Researcher: The target is an HK97 gp10 family phage protein from Lactobacillales: MVEIKITNLEQALGKIDAIPEKLTVGLTKATDSLLDLVDENVVQNLGSVRYGNGEINRQNHREIKCVKGMVKGRFWNDSEIGVYREFGTGPVGEENHSDISPDVFPTYTQDRWFIPVNDVDIDLQSVYGIPKIKIQGEEFFMTRGQPARPWMYPAGKKAEEQSEKIITQEVNKALKELE

The starting minibinder is: MMSLQEQMKEANRRGDDKRYNELYDEAARQHGDLIPLPQISVARAMDILKAKGASPEEREEFLRLAR

Folding the sequences together gives this model.
Amino acid sequence: MVEIKITNLEQALGKIDAIPEKLTVGLTKATDSLLDLVDENVVQNLGSVRYGNGEINRQNHREIKCVKGMVKGRFWNDSEIGVYREFGTGPVGEENHSDISPDVFPTYTQDRWFIPVNDVDIDLQSVYGIPKIKIQGEEFFMTRGQPARPWMYPAGKKAEEQSEKIITQEVNKALKELE
Amino acid sequence: MMSLQEQMKEANRRGDDKRYNELYDEAARQHGDLIPLPQISVARAMDILKAKGASPEEREEFLRLAR
């Protein structure tokens, strides 16, 4: 599971208990806008994938929770292949994953992985040099993995650049409505 | 002269992952990034081969290639 969490800074708002409904609405709208940005960035980052990007995008989820004075947003993806793309796989991914989140330390299997030839509509050997073996009529591509190509982490980082602006805008808007 | 893909296959067979990654960047530029497809373990692939009647020699070869 690849996940981004958004948490507001309730302490910076002073006496939240005095006007919690209006501020909660503002913070919820800000969180929703930030999750929209993450979603848009994810779709854009996955748009460079030749095969299977729709499968990953269909497993995106989001949620906003409001717990007394705190609004929390989550964006995550349950796709195994999404995890493999984010962090890379095998010895190849272990060798090349410098662009992943600095807070995550993946463990890479050292064994080869196998892709049944009938599961793909492209010859991975002729395109990516992934060797093929045939035994007893069964054919497999034998992969040592692939490099990391992060899509969730940079989507969150890019949205985070707008977080102060969006939060300030929605909180100010909510405070004006109290007047 | 070896093609890009033949060089990649050579690097893969030798376990030269640094070289494979260098070549992969050019392949991805030409053909796009490969999304990982559903992958199976050596153990599951071996179970498939055993069910198909693979000989001890064929199973030994498969294990040799899987290292």

Modeller: All structures and outcomes here come from computed predictions of the interface, not from measurements.

Researcher: Will the target be bound less tightly after D to E at position 17, in the binder's second helix?

Modeller: Yes, less tightly, by prediction. Glutamate keeps the salt bridge to target R144 and the packing against P91, V92 and E95, but binder N12 loses its hydrogen bonds to target R112. Keeping the charge seems insufficient.

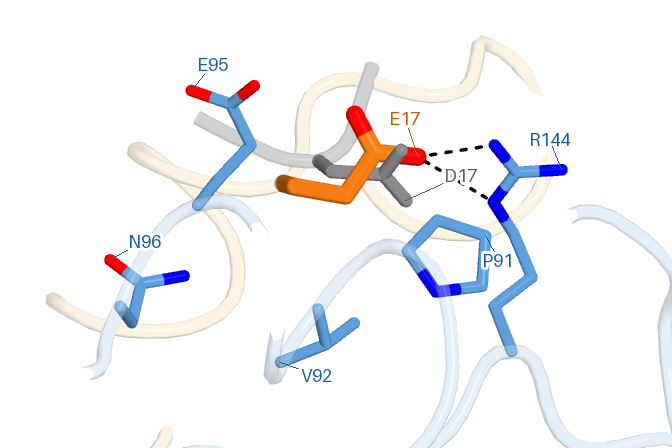
D to E at position 17, with the old side chain gray, the new orange, and target P91, V92, E95, N96 and R144 blue. Throughout, dashed lines are the polar contacts of just the one model drawn; the discussion ignores those that don't recur across predictions.

Researcher: Changing N to S at position 12 and I to S at position 35 leaves binding about equal. True or false?

Modeller: False; the variant is predicted to bind better and becomes the parent sequence. In the first helix, binder S12 keeps only the backbone hydrogen bond of those to target R112. In the central loop, binder S35 trades packing around target V49, Y51 and I81 for a hydrogen bond to Y51's backbone. Neither change can be credited alone.

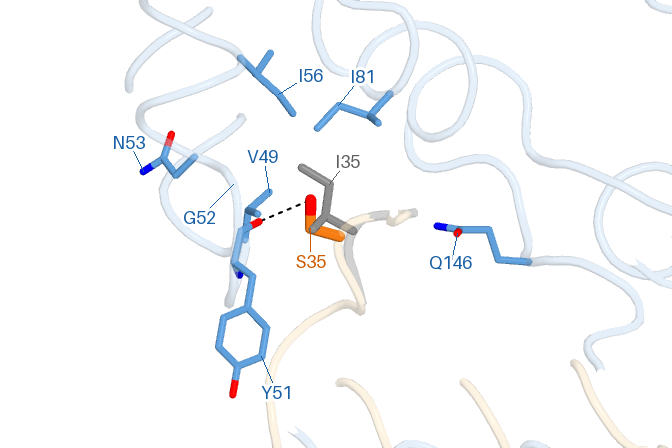
I to S at position 35, with target V49, Y51, I56 and I81.

Researcher: Is D to Y at position 17 harmful or helpful to the complex?

Modeller: Very harmful, as modelled. Tyrosine rests against target E95 and N96, giving up P91, V92 and the R144 salt bridge. Together with the glutamate trial, this suggests the site prefers a short acid.

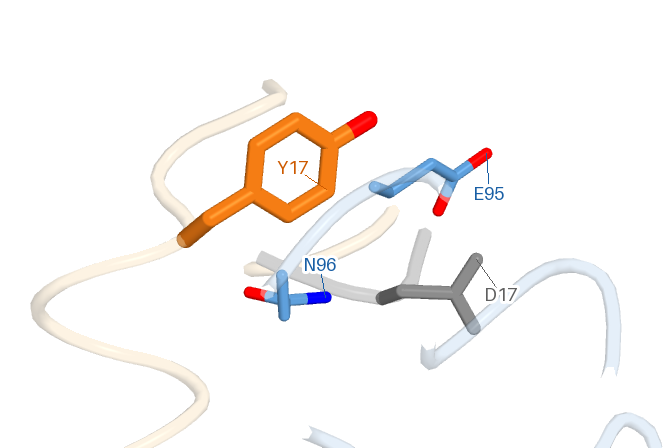
D to Y at position 17, near target E95 and N96, with the old binder overlaid on the new pose.

Researcher: Will binding weaken if D to Y at position 17 comes with I to V at position 48, in the third helix?

Modeller: Yes, predicted binding is far weaker. Binder V48 keeps target F140 and adds E138, but the bridge to target R144 is again missing, probably the main cost.

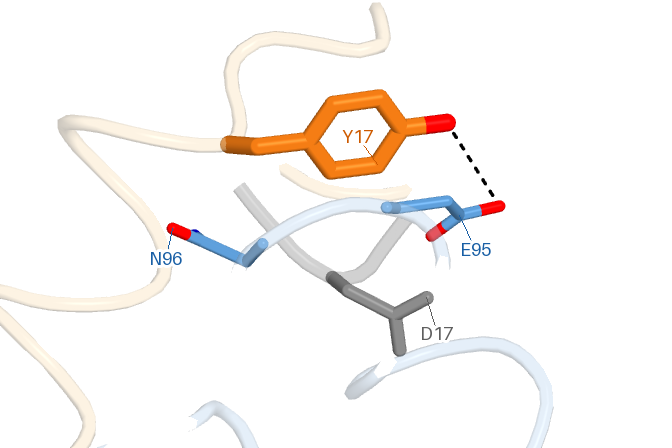
D to Y at position 17, with target E95 and N96 and the old binder superposed on the new pose.

Researcher: Q to I at position 5, in the first helix, roughly matches the parent sequence. True or false?

Modeller: False; it is expected to bind worse. Glutamine hydrogen-bonds to the backbone of target V127. Isoleucine's nonpolar side chain cannot, and it touches only target S126.

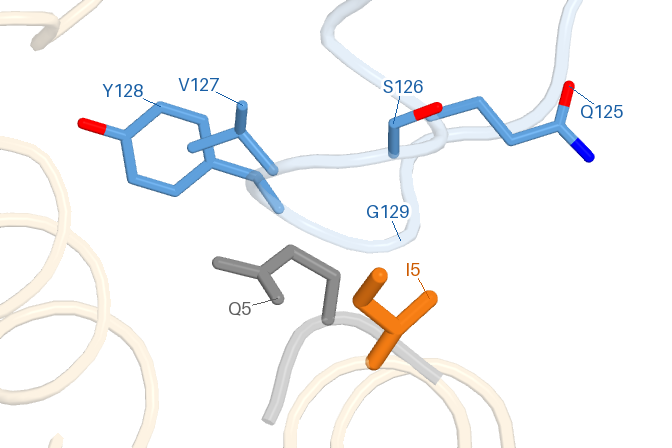
Q to I at position 5, beside target S126, V127 and Y128.

Researcher: Does H to N at position 31, at the end of the second helix, harm or help?

Modeller: It helps in the prediction and is carried forward. Asparagine stays against target V127, though a backbone hydrogen bond to R50 goes. Binder A27, S35 and P36 gain contacts with target Y128, R85 and V49 respectively, so the smaller residue may let its neighbours settle.

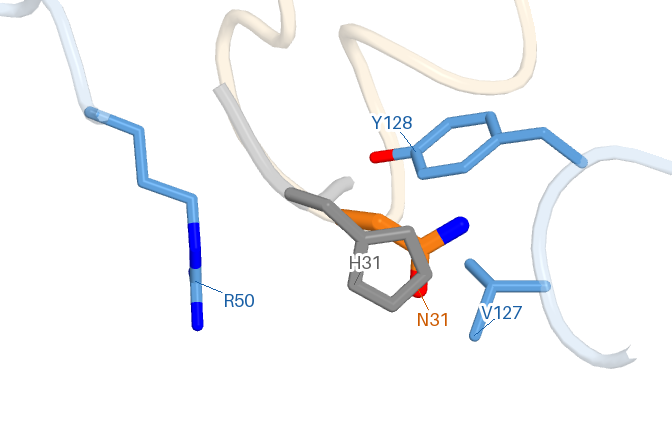
H to N at position 31, with target R50, V127 and Y128.

Researcher: Will the target be held less tightly after V to Y at position 42, in the third helix?

Modeller: Yes, computed binding is weaker. Valine touches target D111 and F114, whereas tyrosine keeps only F114. The contacts just gained by binder A27, S35 and P36 also disappear, perhaps because the bulky ring shifts the binder.

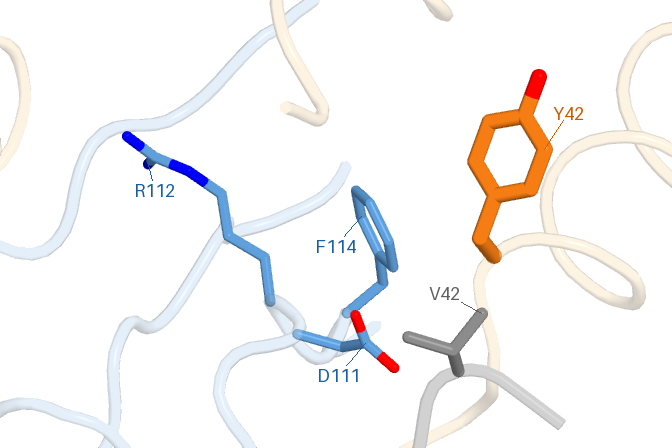
V to Y at position 42, with target D111, R112 and F114.

Researcher: P to V at position 38, in the central loop, makes little difference. True or false?

Modeller: False; predicted binding is worse. Proline nestles against target Y51, I115, D119 and V120, while valine only grazes I81, F114 and I115. The ring probably supplies both loop shape and packing.

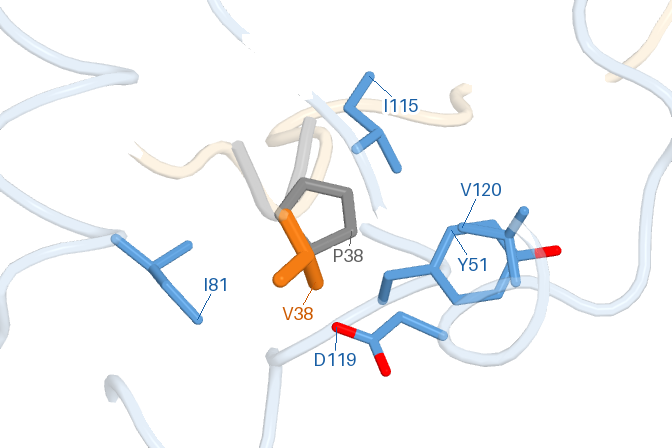
P to V at position 38, with target Y51, I115, D119 and V120.

Researcher: Is the nearby P to V at position 36 harmful or helpful?

Modeller: Neither; it is modelled as roughly neutral, and the parent sequence stays. Valine retains target V49 and R85 but loses I56 and I81, so this proline appears more replaceable.

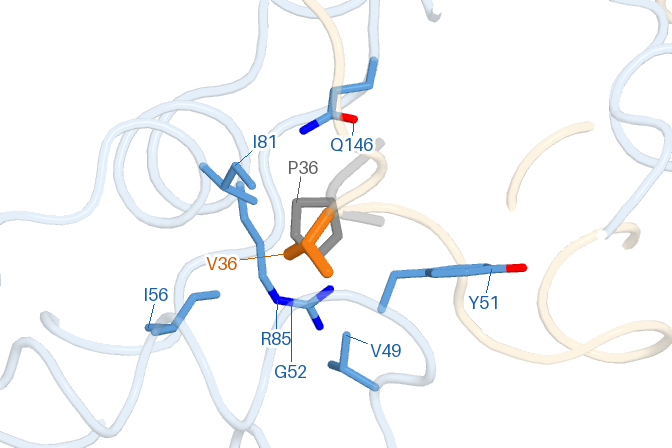
P to V at position 36, with target V49, I56, I81 and R85.

Researcher: Will binding loosen after I to Y at position 40, in the same loop?

Modeller: Yes, it is predicted to. The backbone pairing with target F114 and the contact with P116 survive, but packing against F114 is lost. Branched isoleucine seems to fit that ring better.

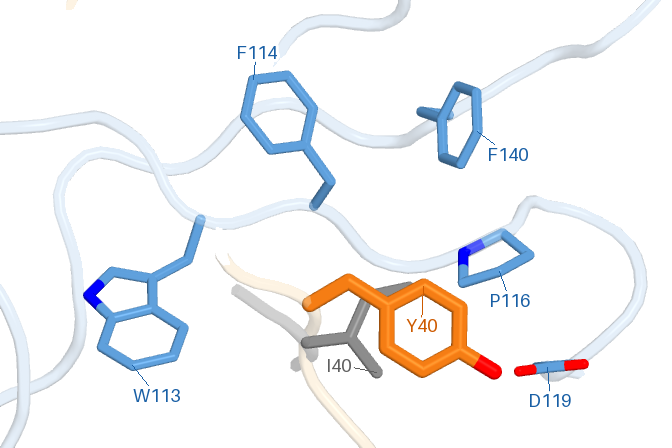
I to Y at position 40, with target F114 and P116.

Researcher: A to S at position 66, in the fourth helix, leaves binding about equal. True or false?

Modeller: False; modelled binding is worse. Serine still touches target F114 but loses the backbone pairing with R112. A hydroxyl may be poorly suited to this nonpolar spot.

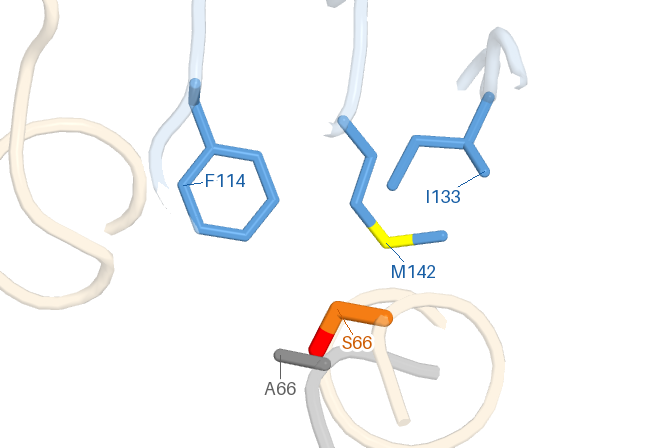
A to S at position 66, near target F114, I133 and M142, with the old binder overlaid on the new pose.

Researcher: Does L to P at position 34, in the central loop, harm or help the complex?

Modeller: It is predicted to help, and joins the parent sequence. Proline lies against target Y128 as leucine does, while binder Q5 gains packing there and binder N31 a backbone hydrogen bond. Proline's restricted backbone may steady the loop around that tyrosine.

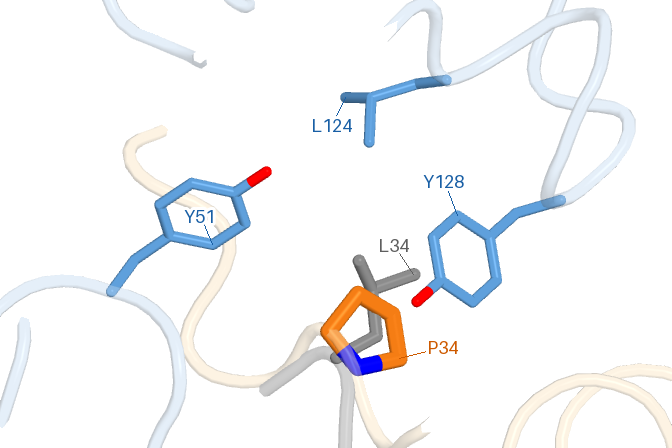
L to P at position 34, with target Y51, L124 and Y128.

Researcher: Will the target be bound less tightly after Q to F at position 5?

Modeller: Yes, far less tightly, by prediction. Glutamine contacts target V127, Y128 and G129, and phenylalanine cannot reproduce its hydrogen bond to V127's backbone. The variant cannot be placed reliably, however, so its contacts are unknown.

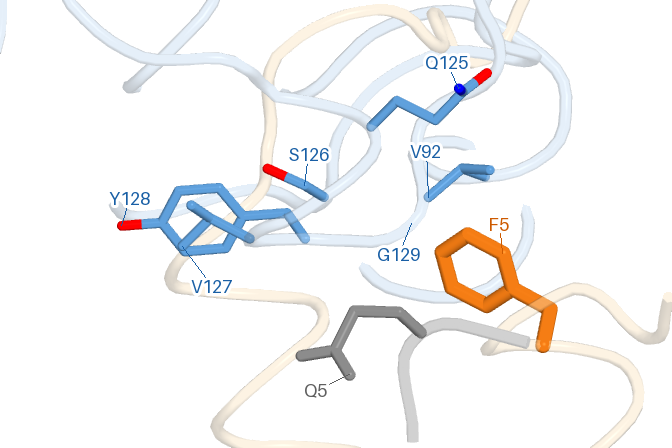
Q to F at position 5, near target V127, Y128 and G129, with the variant overlaid on the earlier pose.

Researcher: Y to F at position 20 plus L to Y at position 49 roughly matches the parent sequence. True or false?

Modeller: False; the pair is expected to bind worse. In the second helix, binder F20 keeps target V92. In the third, binder Y49 keeps target I135 but exchanges E138 and F140 for Q136. That lost packing may matter, though the trial cannot separate the changes.

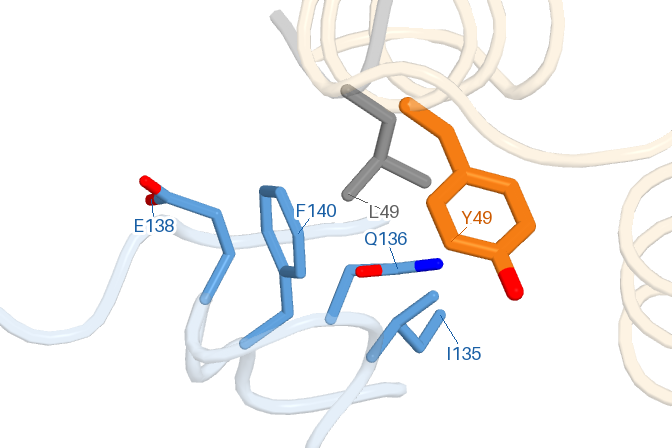
L to Y at position 49, with target I135, Q136, E138 and F140.

Researcher: Is L to M at position 49, with E to F at position 58 in the fourth helix, harmful or helpful?

Modeller: Harmful, as computed. Binder F58 adds target I135 to its Q136 contact, but binder M49 holds only I135, and binder A45 and I48 also lose target F140. Looser packing there could stem from either change.

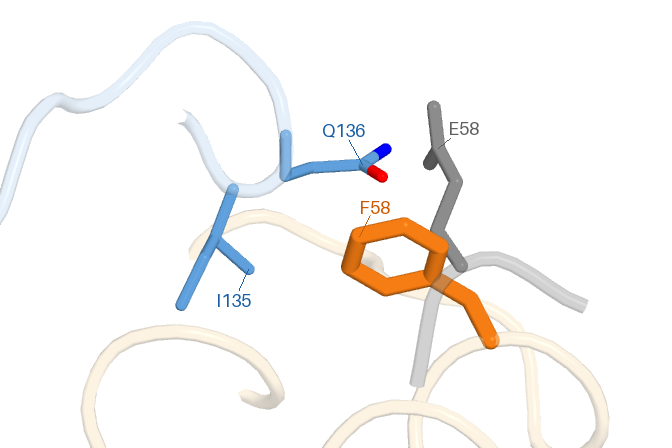
E to F at position 58, with target I135 and Q136.

Researcher: Will binding weaken after G to Q at position 32, where the central loop begins?

Modeller: Yes, predicted binding falls sharply. The residue keeps its backbone hydrogen bond to target Y128, but binder N31 loses its hold on that tyrosine. The turn may need backbone angles that glycine adopts most easily.

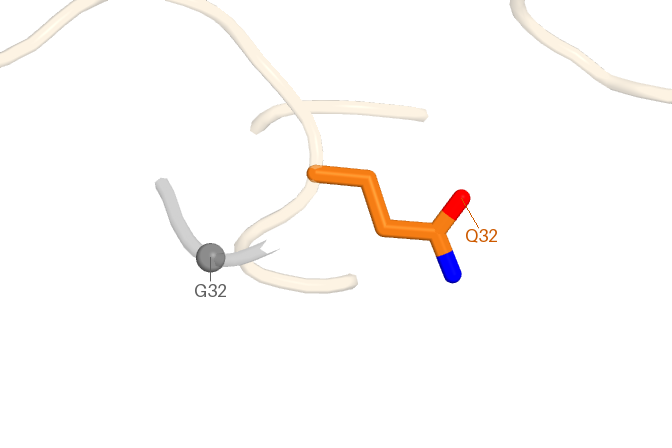
G to Q at position 32, with the old binder overlaid on the new pose and no target residue near enough to draw.

Researcher: R to K at position 44, in the third helix, plus E to H at position 58 leaves binding about equal. True or false?

Modeller: True, by prediction, so neither is kept. Binder K44 preserves the salt bridge to target E80. Binder H58 adds packing against target I135 and a hydrogen bond to Q136, but binder K52 loses its bridge to target E138, possibly cancelling the gains.

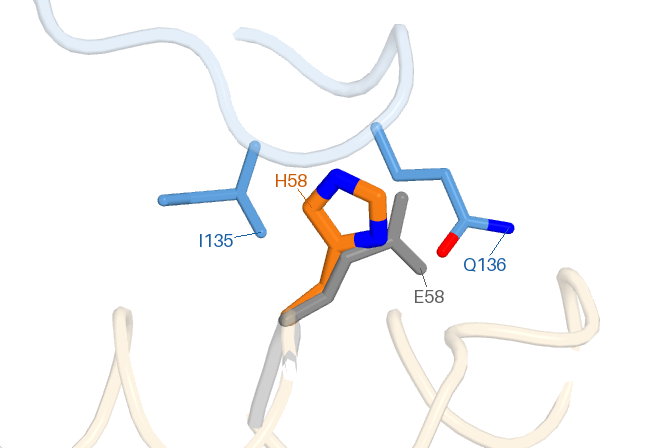
E to H at position 58, with target I135 and Q136.

Researcher: Which design is best overall?

Modeller: It carries N to S at position 12, H to N at position 31, L to P at position 34 and I to S at position 35. It has a confidently modelled interface and is predicted to bind far better than the start: MMSLQEQMKEASRRGDDKRYNELYDEAARQNGDPSPLPQISVARAMDILKAKGASPEEREEFLRLAR

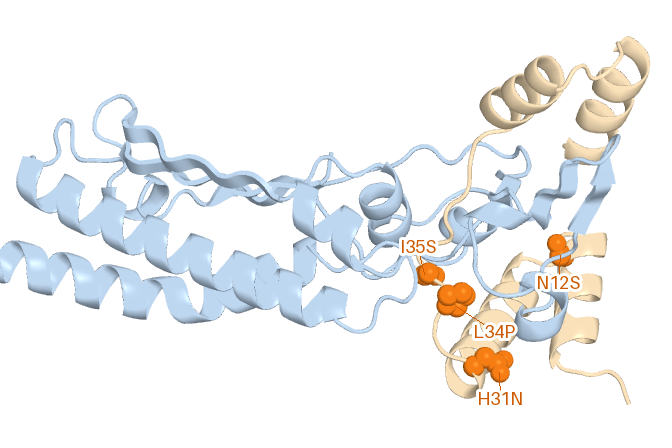
The final complex, with the target pale blue, the binder pale orange and the changed side chains as orange spheres.

Researcher: What does this target want from a binder?

Modeller: The predictions favor two polar anchors: binder D17, a short acid facing target R144, and binder Q5, an amide bonding to target V127's backbone. Around target Y128, they favor a compact turn of binder N31, G32 and P34. Serines at binder positions 12 and 35 are supported only as a pair.

For nonpolar packing, they favor binder P38 against target I115 and V120, and the aliphatic binder I40, V42 and A66 around target F114. Binder L49 near target F140 probably belongs here too. Binder position 36, and 44 and 58 together, show some tolerance. The changes to avoid, by these predictions, are aromatic rings at binder positions 5, 17, 40 and 42, a longer acid at 17, a hydroxyl at 66, and giving up the glycine at 32 or the proline at 38.